Side-chain replacements in a nanobody against a Tsuneonella attachment protein

The target was an attachment protein from Tsuneonella, possibly a single domain of it. The site was a largely helical surface bordered by a loop and a strand. Nothing was measured at the bench: all structures and effects on binding described here were computed predictions. Residues are numbered sequentially along each chain, not by an antibody scheme.

Target sequence: MKIPANAHVAVVDGERFVLMRNAGTVADAKLAHVDDPSLDGEDESGAHGHNDPRSDDYRTQEKLDHAASVASWLNRAVLQHRIESLIIVADPDTMGELRRHYHTALQDVLVGELAKQLTGMPGPDILKAIEAA

Starting nanobody: QVQLQESGGGSVQAGGSLRLSCVASGSISSIFAMDWYRQAPGKQRELVAGINRIGFTLYGDFVKGRFTISRDNAKNTVYLQMDSLKPEDTAVYYCAAIARGSSGYTVTYWGHGTQVTVSS

In the starting model, the nanobody's CDR1 met target R99, Y102 and Q107, while CDR2 reached from target M95 to the strand at G112 and E113. CDR3 ran along target R100 to T104, and framework L47 rested on target P92. Each mutant was made from and compared with the template, the best design up to that point.

The first mutant combined F to Y at position 32 with D to A at position 35, both in CDR1. Binder F32 had lain against target Y102 and Q107, and D35 had formed a salt bridge with target R99. The pair was predicted to weaken binding greatly, and no reliable complex emerged. Losing the charge pair was a plausible cause, although the added hydroxyl at 32 may also have contributed.

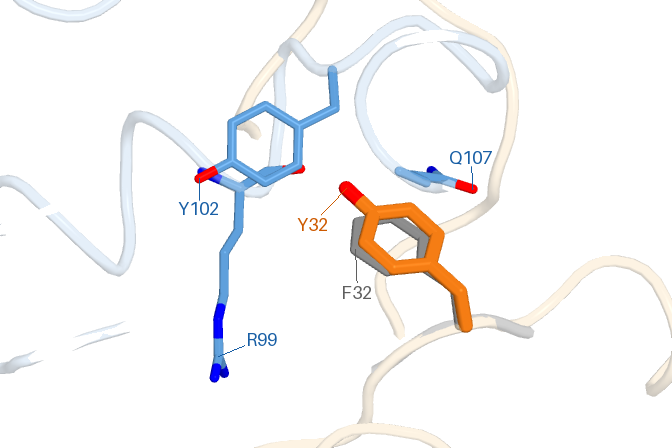
F to Y at position 32, overlaid on the template's pose, with the old side chain gray, the new one orange, and target R99, Y102 and Q107 blue. In every panel, a dashed line is a polar contact in that particular model; a bond that most other predictions lack is treated as absent in the text.

In CDR2, F to V at position 56 replaced a ring that had touched target M1, G112 and E113. This was predicted to diminish binding. The mutant's placement was uncertain, but valine may have given up the ring's broad contact without offering a polar interaction in return.

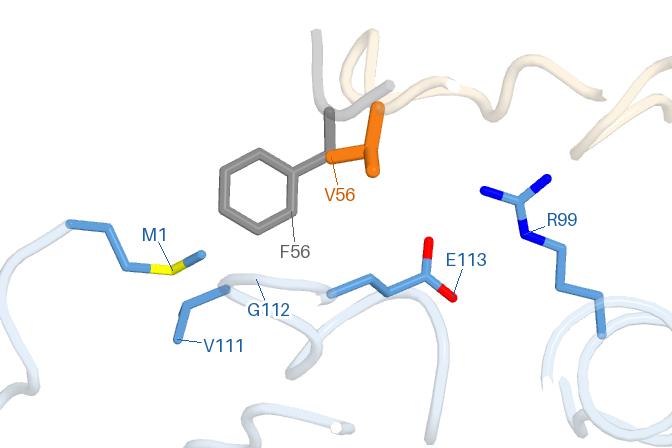
F to V at position 56, with target M1, R99, V111, G112 and E113.

D to G at position 35 came with Y to R at position 59. The aspartate had paired with target R99, while the CDR2 tyrosine had only grazed target P92. Predicted binding fell sharply, and the nanobody could not be placed with confidence. Both mutants lacking D35 had fared badly, which suggested that the salt bridge mattered, though neither isolated it.

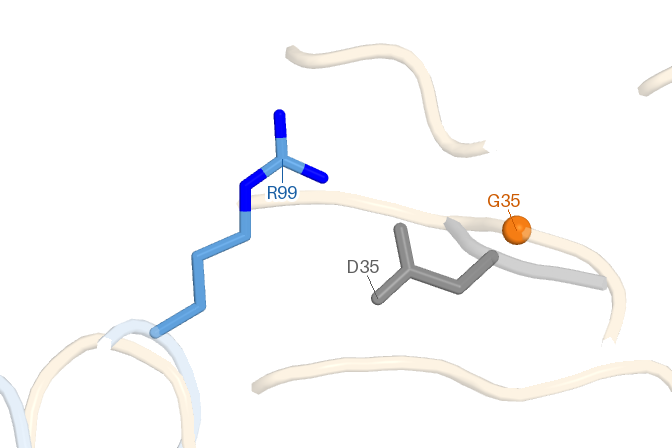
D to G at position 35, overlaid on the template's pose, with target R99.

F to L at position 56 put a branched aliphatic side chain where the ring had met target M1, G112 and E113. The replacement was predicted to weaken binding severely and left no trustworthy pose. Together with the valine result, it implied that hydrophobicity alone was not enough beside this strand.

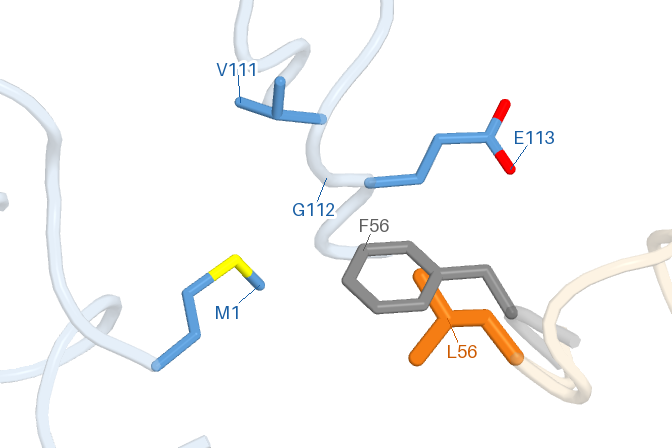
F to L at position 56, with target M1, V111, G112 and E113.

The next mutant carried L to W at position 58 and R to H at position 100. Binder L58, in CDR2, had sat against target M95 and R99, and binder R100, in CDR3, had brushed target T104. Together they were predicted to diminish binding greatly. The new contacts could not be established; tryptophan may have been too bulky beside the helix, but the histidine's share was unknown.

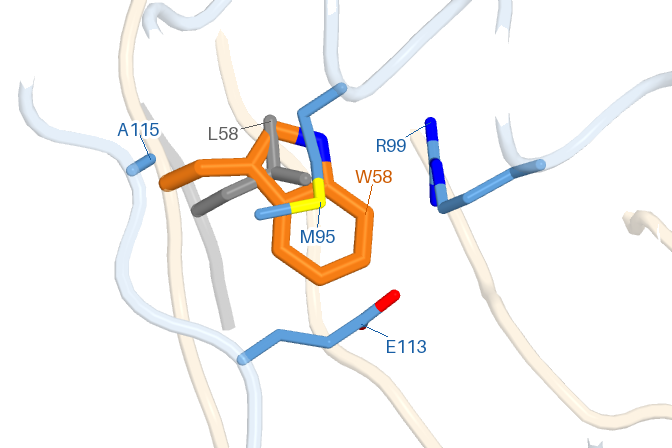
L to W at position 58, with target M95, R99, E113 and A115.

T to A at position 108 trimmed a CDR3 residue that had made only marginal contact with target R100. It was predicted to weaken binding substantially, with no dependable complex. So slight a contact did not explain the loss, although threonine's hydroxyl or branching might have supported the loop.

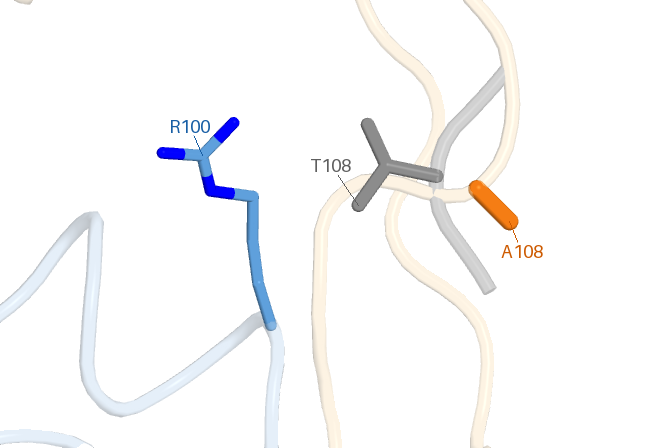
T to A at position 108, overlaid on the template's pose, with target R100.

L to F at position 58 was paired with G to D at position 104. The leucine had contacted target M95 and R99, and the CDR3 glycine had hydrogen-bonded through its backbone to target T104. Binding was predicted to be much weaker, and the pose was unresolved. Either a ring at 58 or a side chain at 104 could have disturbed the fit.

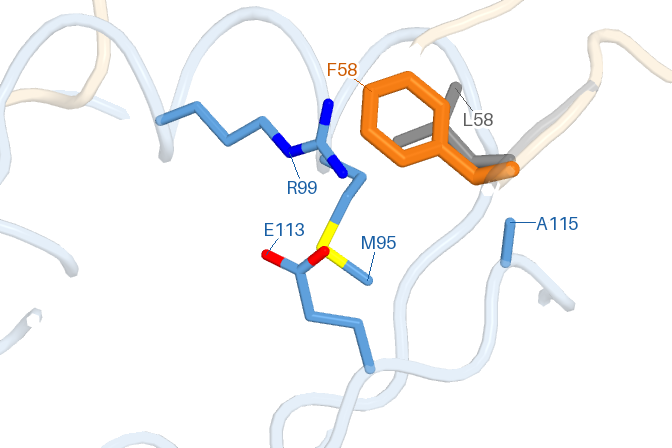
L to F at position 58, overlaid on the template's pose, with target M95, R99, E113 and A115.

Y to L at position 105 exchanged the CDR3 ring that had leaned on target H103. The change was predicted to diminish binding. No firm placement was obtained, but a flat aromatic face probably suited the histidine better than leucine did.

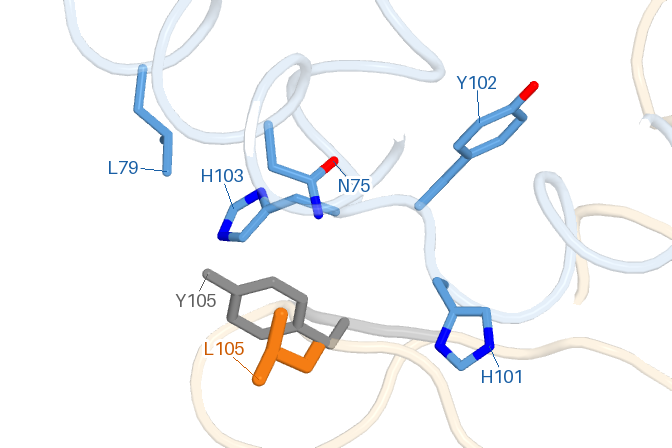
Y to L at position 105, with target N75, L79, H101, Y102 and H103.

G to P at position 104 altered the residue whose main chain had bonded to that of target T104. This was predicted to weaken binding, and the geometry of the complex remained doubtful. Proline restricts the backbone and lacks an amide hydrogen, either of which could have upset that pairing.

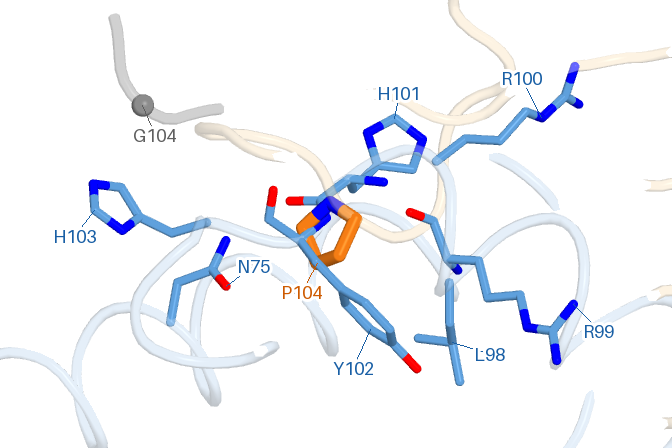
G to P at position 104, overlaid on the template's pose, with target N75 and L98 through H103.

G to E at position 50 added an acidic side chain in CDR2, where glycine had scarcely reached target R99. A large loss of binding was predicted, without a credible pose. Although glutamate can pair with arginine, there may have been no room for it here.

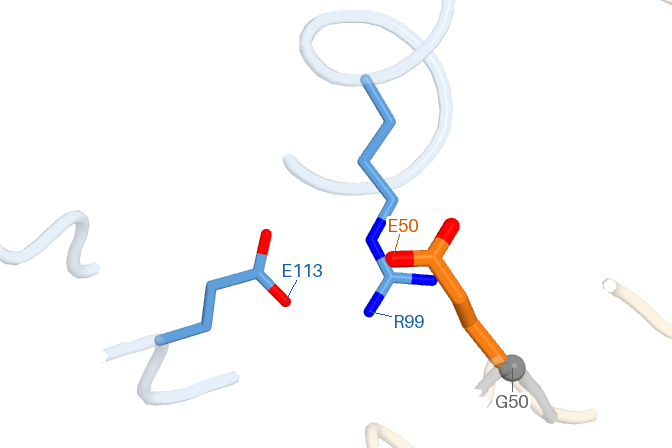
G to E at position 50, overlaid on the template's pose, with target R99 and E113.

I to L at position 31 accompanied L to I at position 58. Binder I31, in CDR1, had made no consistent target contact, whereas L58 had touched target M95 and R99. The mutant was predicted to strengthen binding and became the template. I58 kept both contacts and added target A115, the backbone of binder F56 gained a hydrogen bond to target R99, and L31 still had no steady partner. Isoleucine's branching may have fitted better between helix and strand, but an indirect effect of L31 could not be excluded.

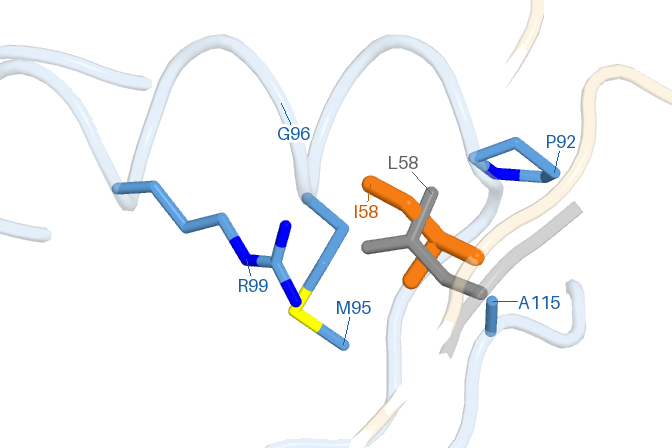
L to I at position 58, with target P92, M95, G96, R99 and A115.

On this template, G to A at position 50 was combined with S to K at position 103, in CDR3. The old residues had lightly touched target R99 and H103, respectively. The combination was predicted to diminish binding sharply and gave no reliable arrangement. Crowding at 50 would fit the glutamate result too, though the lysine might equally have been responsible.

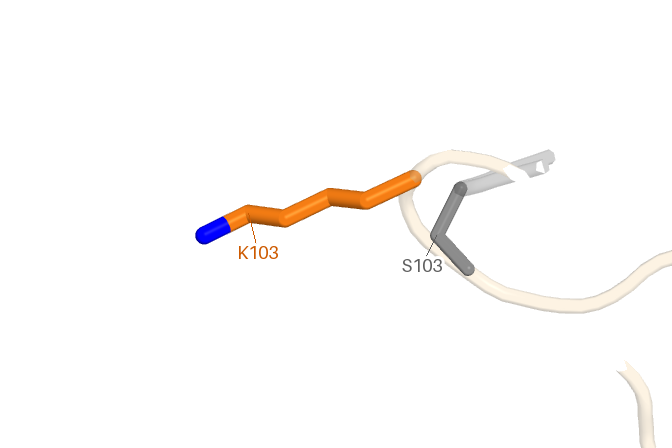
S to K at position 103, with no target residue near enough to be drawn.

I to A at position 58 shortened the side chain lying against target M95, R99 and A115. Predicted binding weakened. The pose was uncertain, but alanine was probably too small to span those residues.

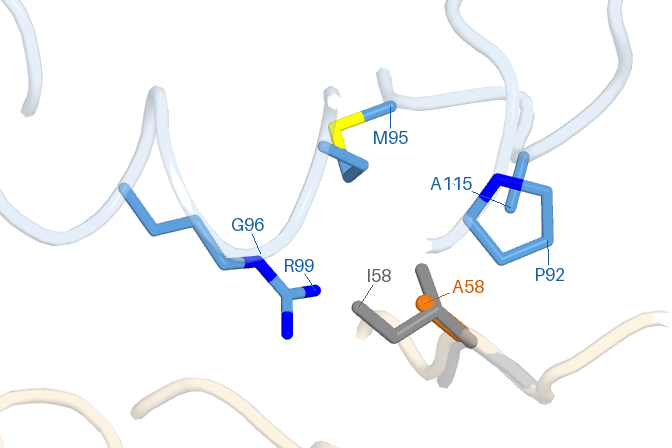
I to A at position 58, with target P92, M95, G96, R99 and A115.

T to S at position 106 removed a methyl group in CDR3. The threonine had hydrogen-bonded to the backbone of target R100 and H101, and had both rested against target Y102 and paired with its main chain. The replacement was predicted to boost binding greatly and was carried forward. S106 kept the main-chain pairing and still touched R100 and H101, but its other hydrogen bonds now went to the Y102 backbone and target Q107. Binder Y105 also gained contact with target N75. Without the methyl, the hydroxyl may have been free to turn toward better partners.

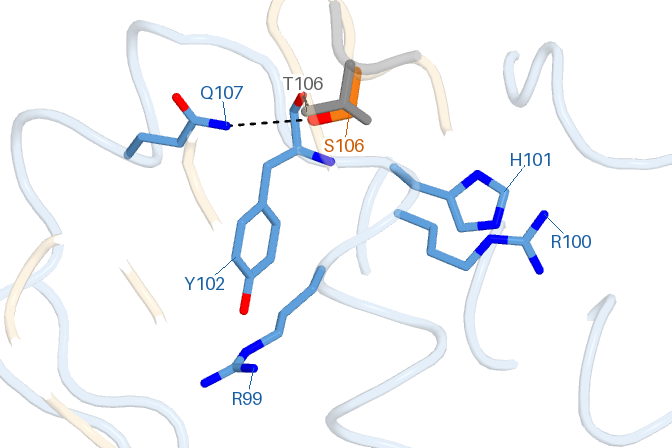
T to S at position 106, with target R99, R100, H101, Y102 and Q107.

F to D at position 56 came next. In the template, the phenylalanine had touched target V111, G112 and E113, and its backbone had bonded to target R99. Aspartate was predicted to strengthen binding by a wide margin, and this mutant became the template. D56 stayed against G112 and E113 and formed a hydrogen bond to the E113 backbone. Its V111 and R99 contacts disappeared, as did those of binder I58 with target R99 and binder D61 with target P92. A polar bond to the strand, unavailable to the side chains of phenylalanine, valine or leucine, may have outweighed these losses and the nearby negative charge of E113.

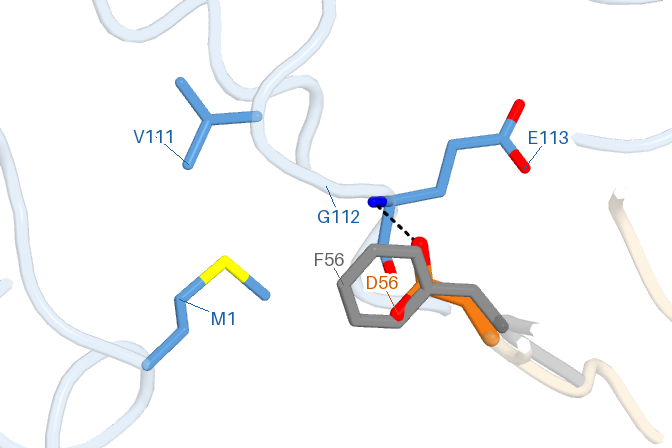
F to D at position 56, with target M1, V111, G112 and E113.

R to F at position 53 replaced a CDR2 arginine that had formed a salt bridge with target D108. It was predicted to diminish binding. The phenylalanine found no lasting contact with the target, so the lost charge pair was the likely reason.

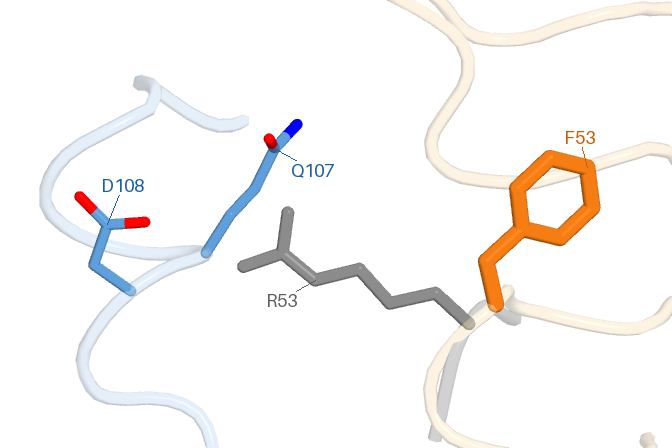
R to F at position 53, with target Q107 and D108.

F to L at position 32 was made alongside S to N at position 103. In the template, the ring had contacted target Y102, Q107, L110 and E113, while the serine had skimmed target H103. The pair was predicted to weaken binding greatly. L32 retained only Q107, and N103 remained marginal. Binder A33, I54 and D56 lost their packing against target R99, L110 and E113, respectively, although binder I58 and D61 regained target R99 and P92. The pattern pointed to the missing ring, without separating it from the asparagine.

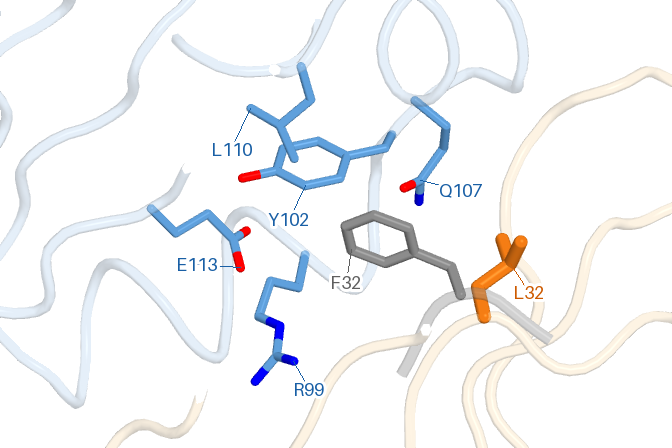
F to L at position 32, with target R99, Y102, Q107, L110 and E113.

N to Y at position 52 was joined by I to L at position 58, both in CDR2. The asparagine had hydrogen-bonded to target E113, and the isoleucine had met target M95 and A115. These replacements were predicted to diminish binding severely. The nanobody adopted a different pose, with Y52 bonding to target H8 and touching R82, and L58 against target R21 and V34. Since leucine at 58 had been compatible with the starting pose, the bulky tyrosine seemed the likelier cause, though it was not tested alone.

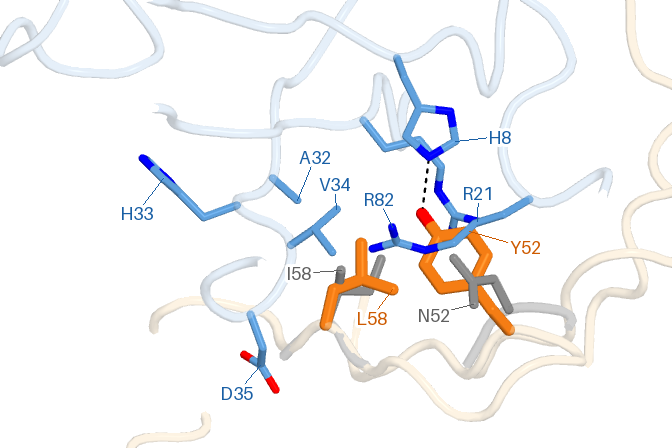
N to Y at position 52 and I to L at position 58, with the template overlaid on the new pose near target H8, R21, V34 and R82.

The best design overall carried I to L at position 31, F to D at position 56, L to I at position 58 and T to S at position 106. It was predicted to bind far more strongly than the starting nanobody, with a confidently modelled interface.

Final nanobody: QVQLQESGGGSVQAGGSLRLSCVASGSISSLFAMDWYRQAPGKQRELVAGINRIGDTIYGDFVKGRFTISRDNAKNTVYLQMDSLKPEDTAVYYCAAIARGSSGYSVTYWGHGTQVTVSS

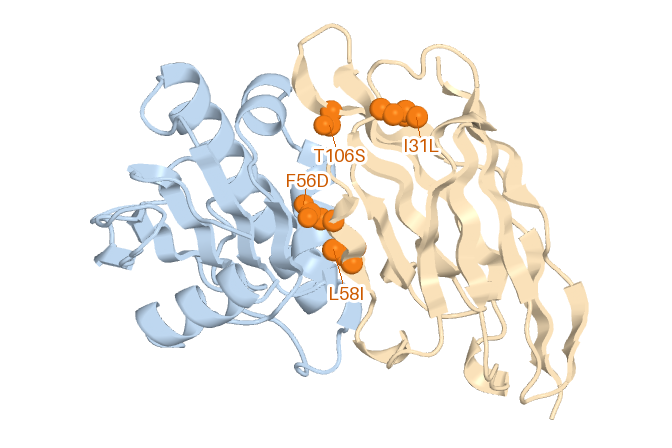
The final complex, with the target pale blue, the binder pale orange, and side chains that differ from the start as orange spheres.

The predictions favored a binder that engaged the target's helices, loop and strand together. In CDR1, that meant phenylalanine at 32 against target Y102, Q107 and L110, and an acid at 35 facing target R99, although both positions were changed only in double mutants. In CDR2, it meant asparagine at 52 and aspartate at 56 bonding to target E113, arginine at 53 for target D108, and a medium-sized branched side chain at 58, with isoleucine reaching target M95 and A115. In CDR3, it meant glycine at 104 and serine at 106 pairing with the target backbone, tyrosine at 105 against target H103 and N75, and threonine at 108, which hydrogen-bonded to target R100 in the final model. Binder Q44, L47 and I98 also made contacts but were never varied.

The predictions disfavored valine or leucine at 56, alanine at 58 or 108, proline at 104, leucine at 105 and phenylalanine at 53. They also argued against adding a side chain at 50 and, less certainly, against aromatic residues at 52 or 58. On this surface, they favored small polar side chains able to reach the target backbone, with the salt bridges and the rings at 32 and 105 left in place.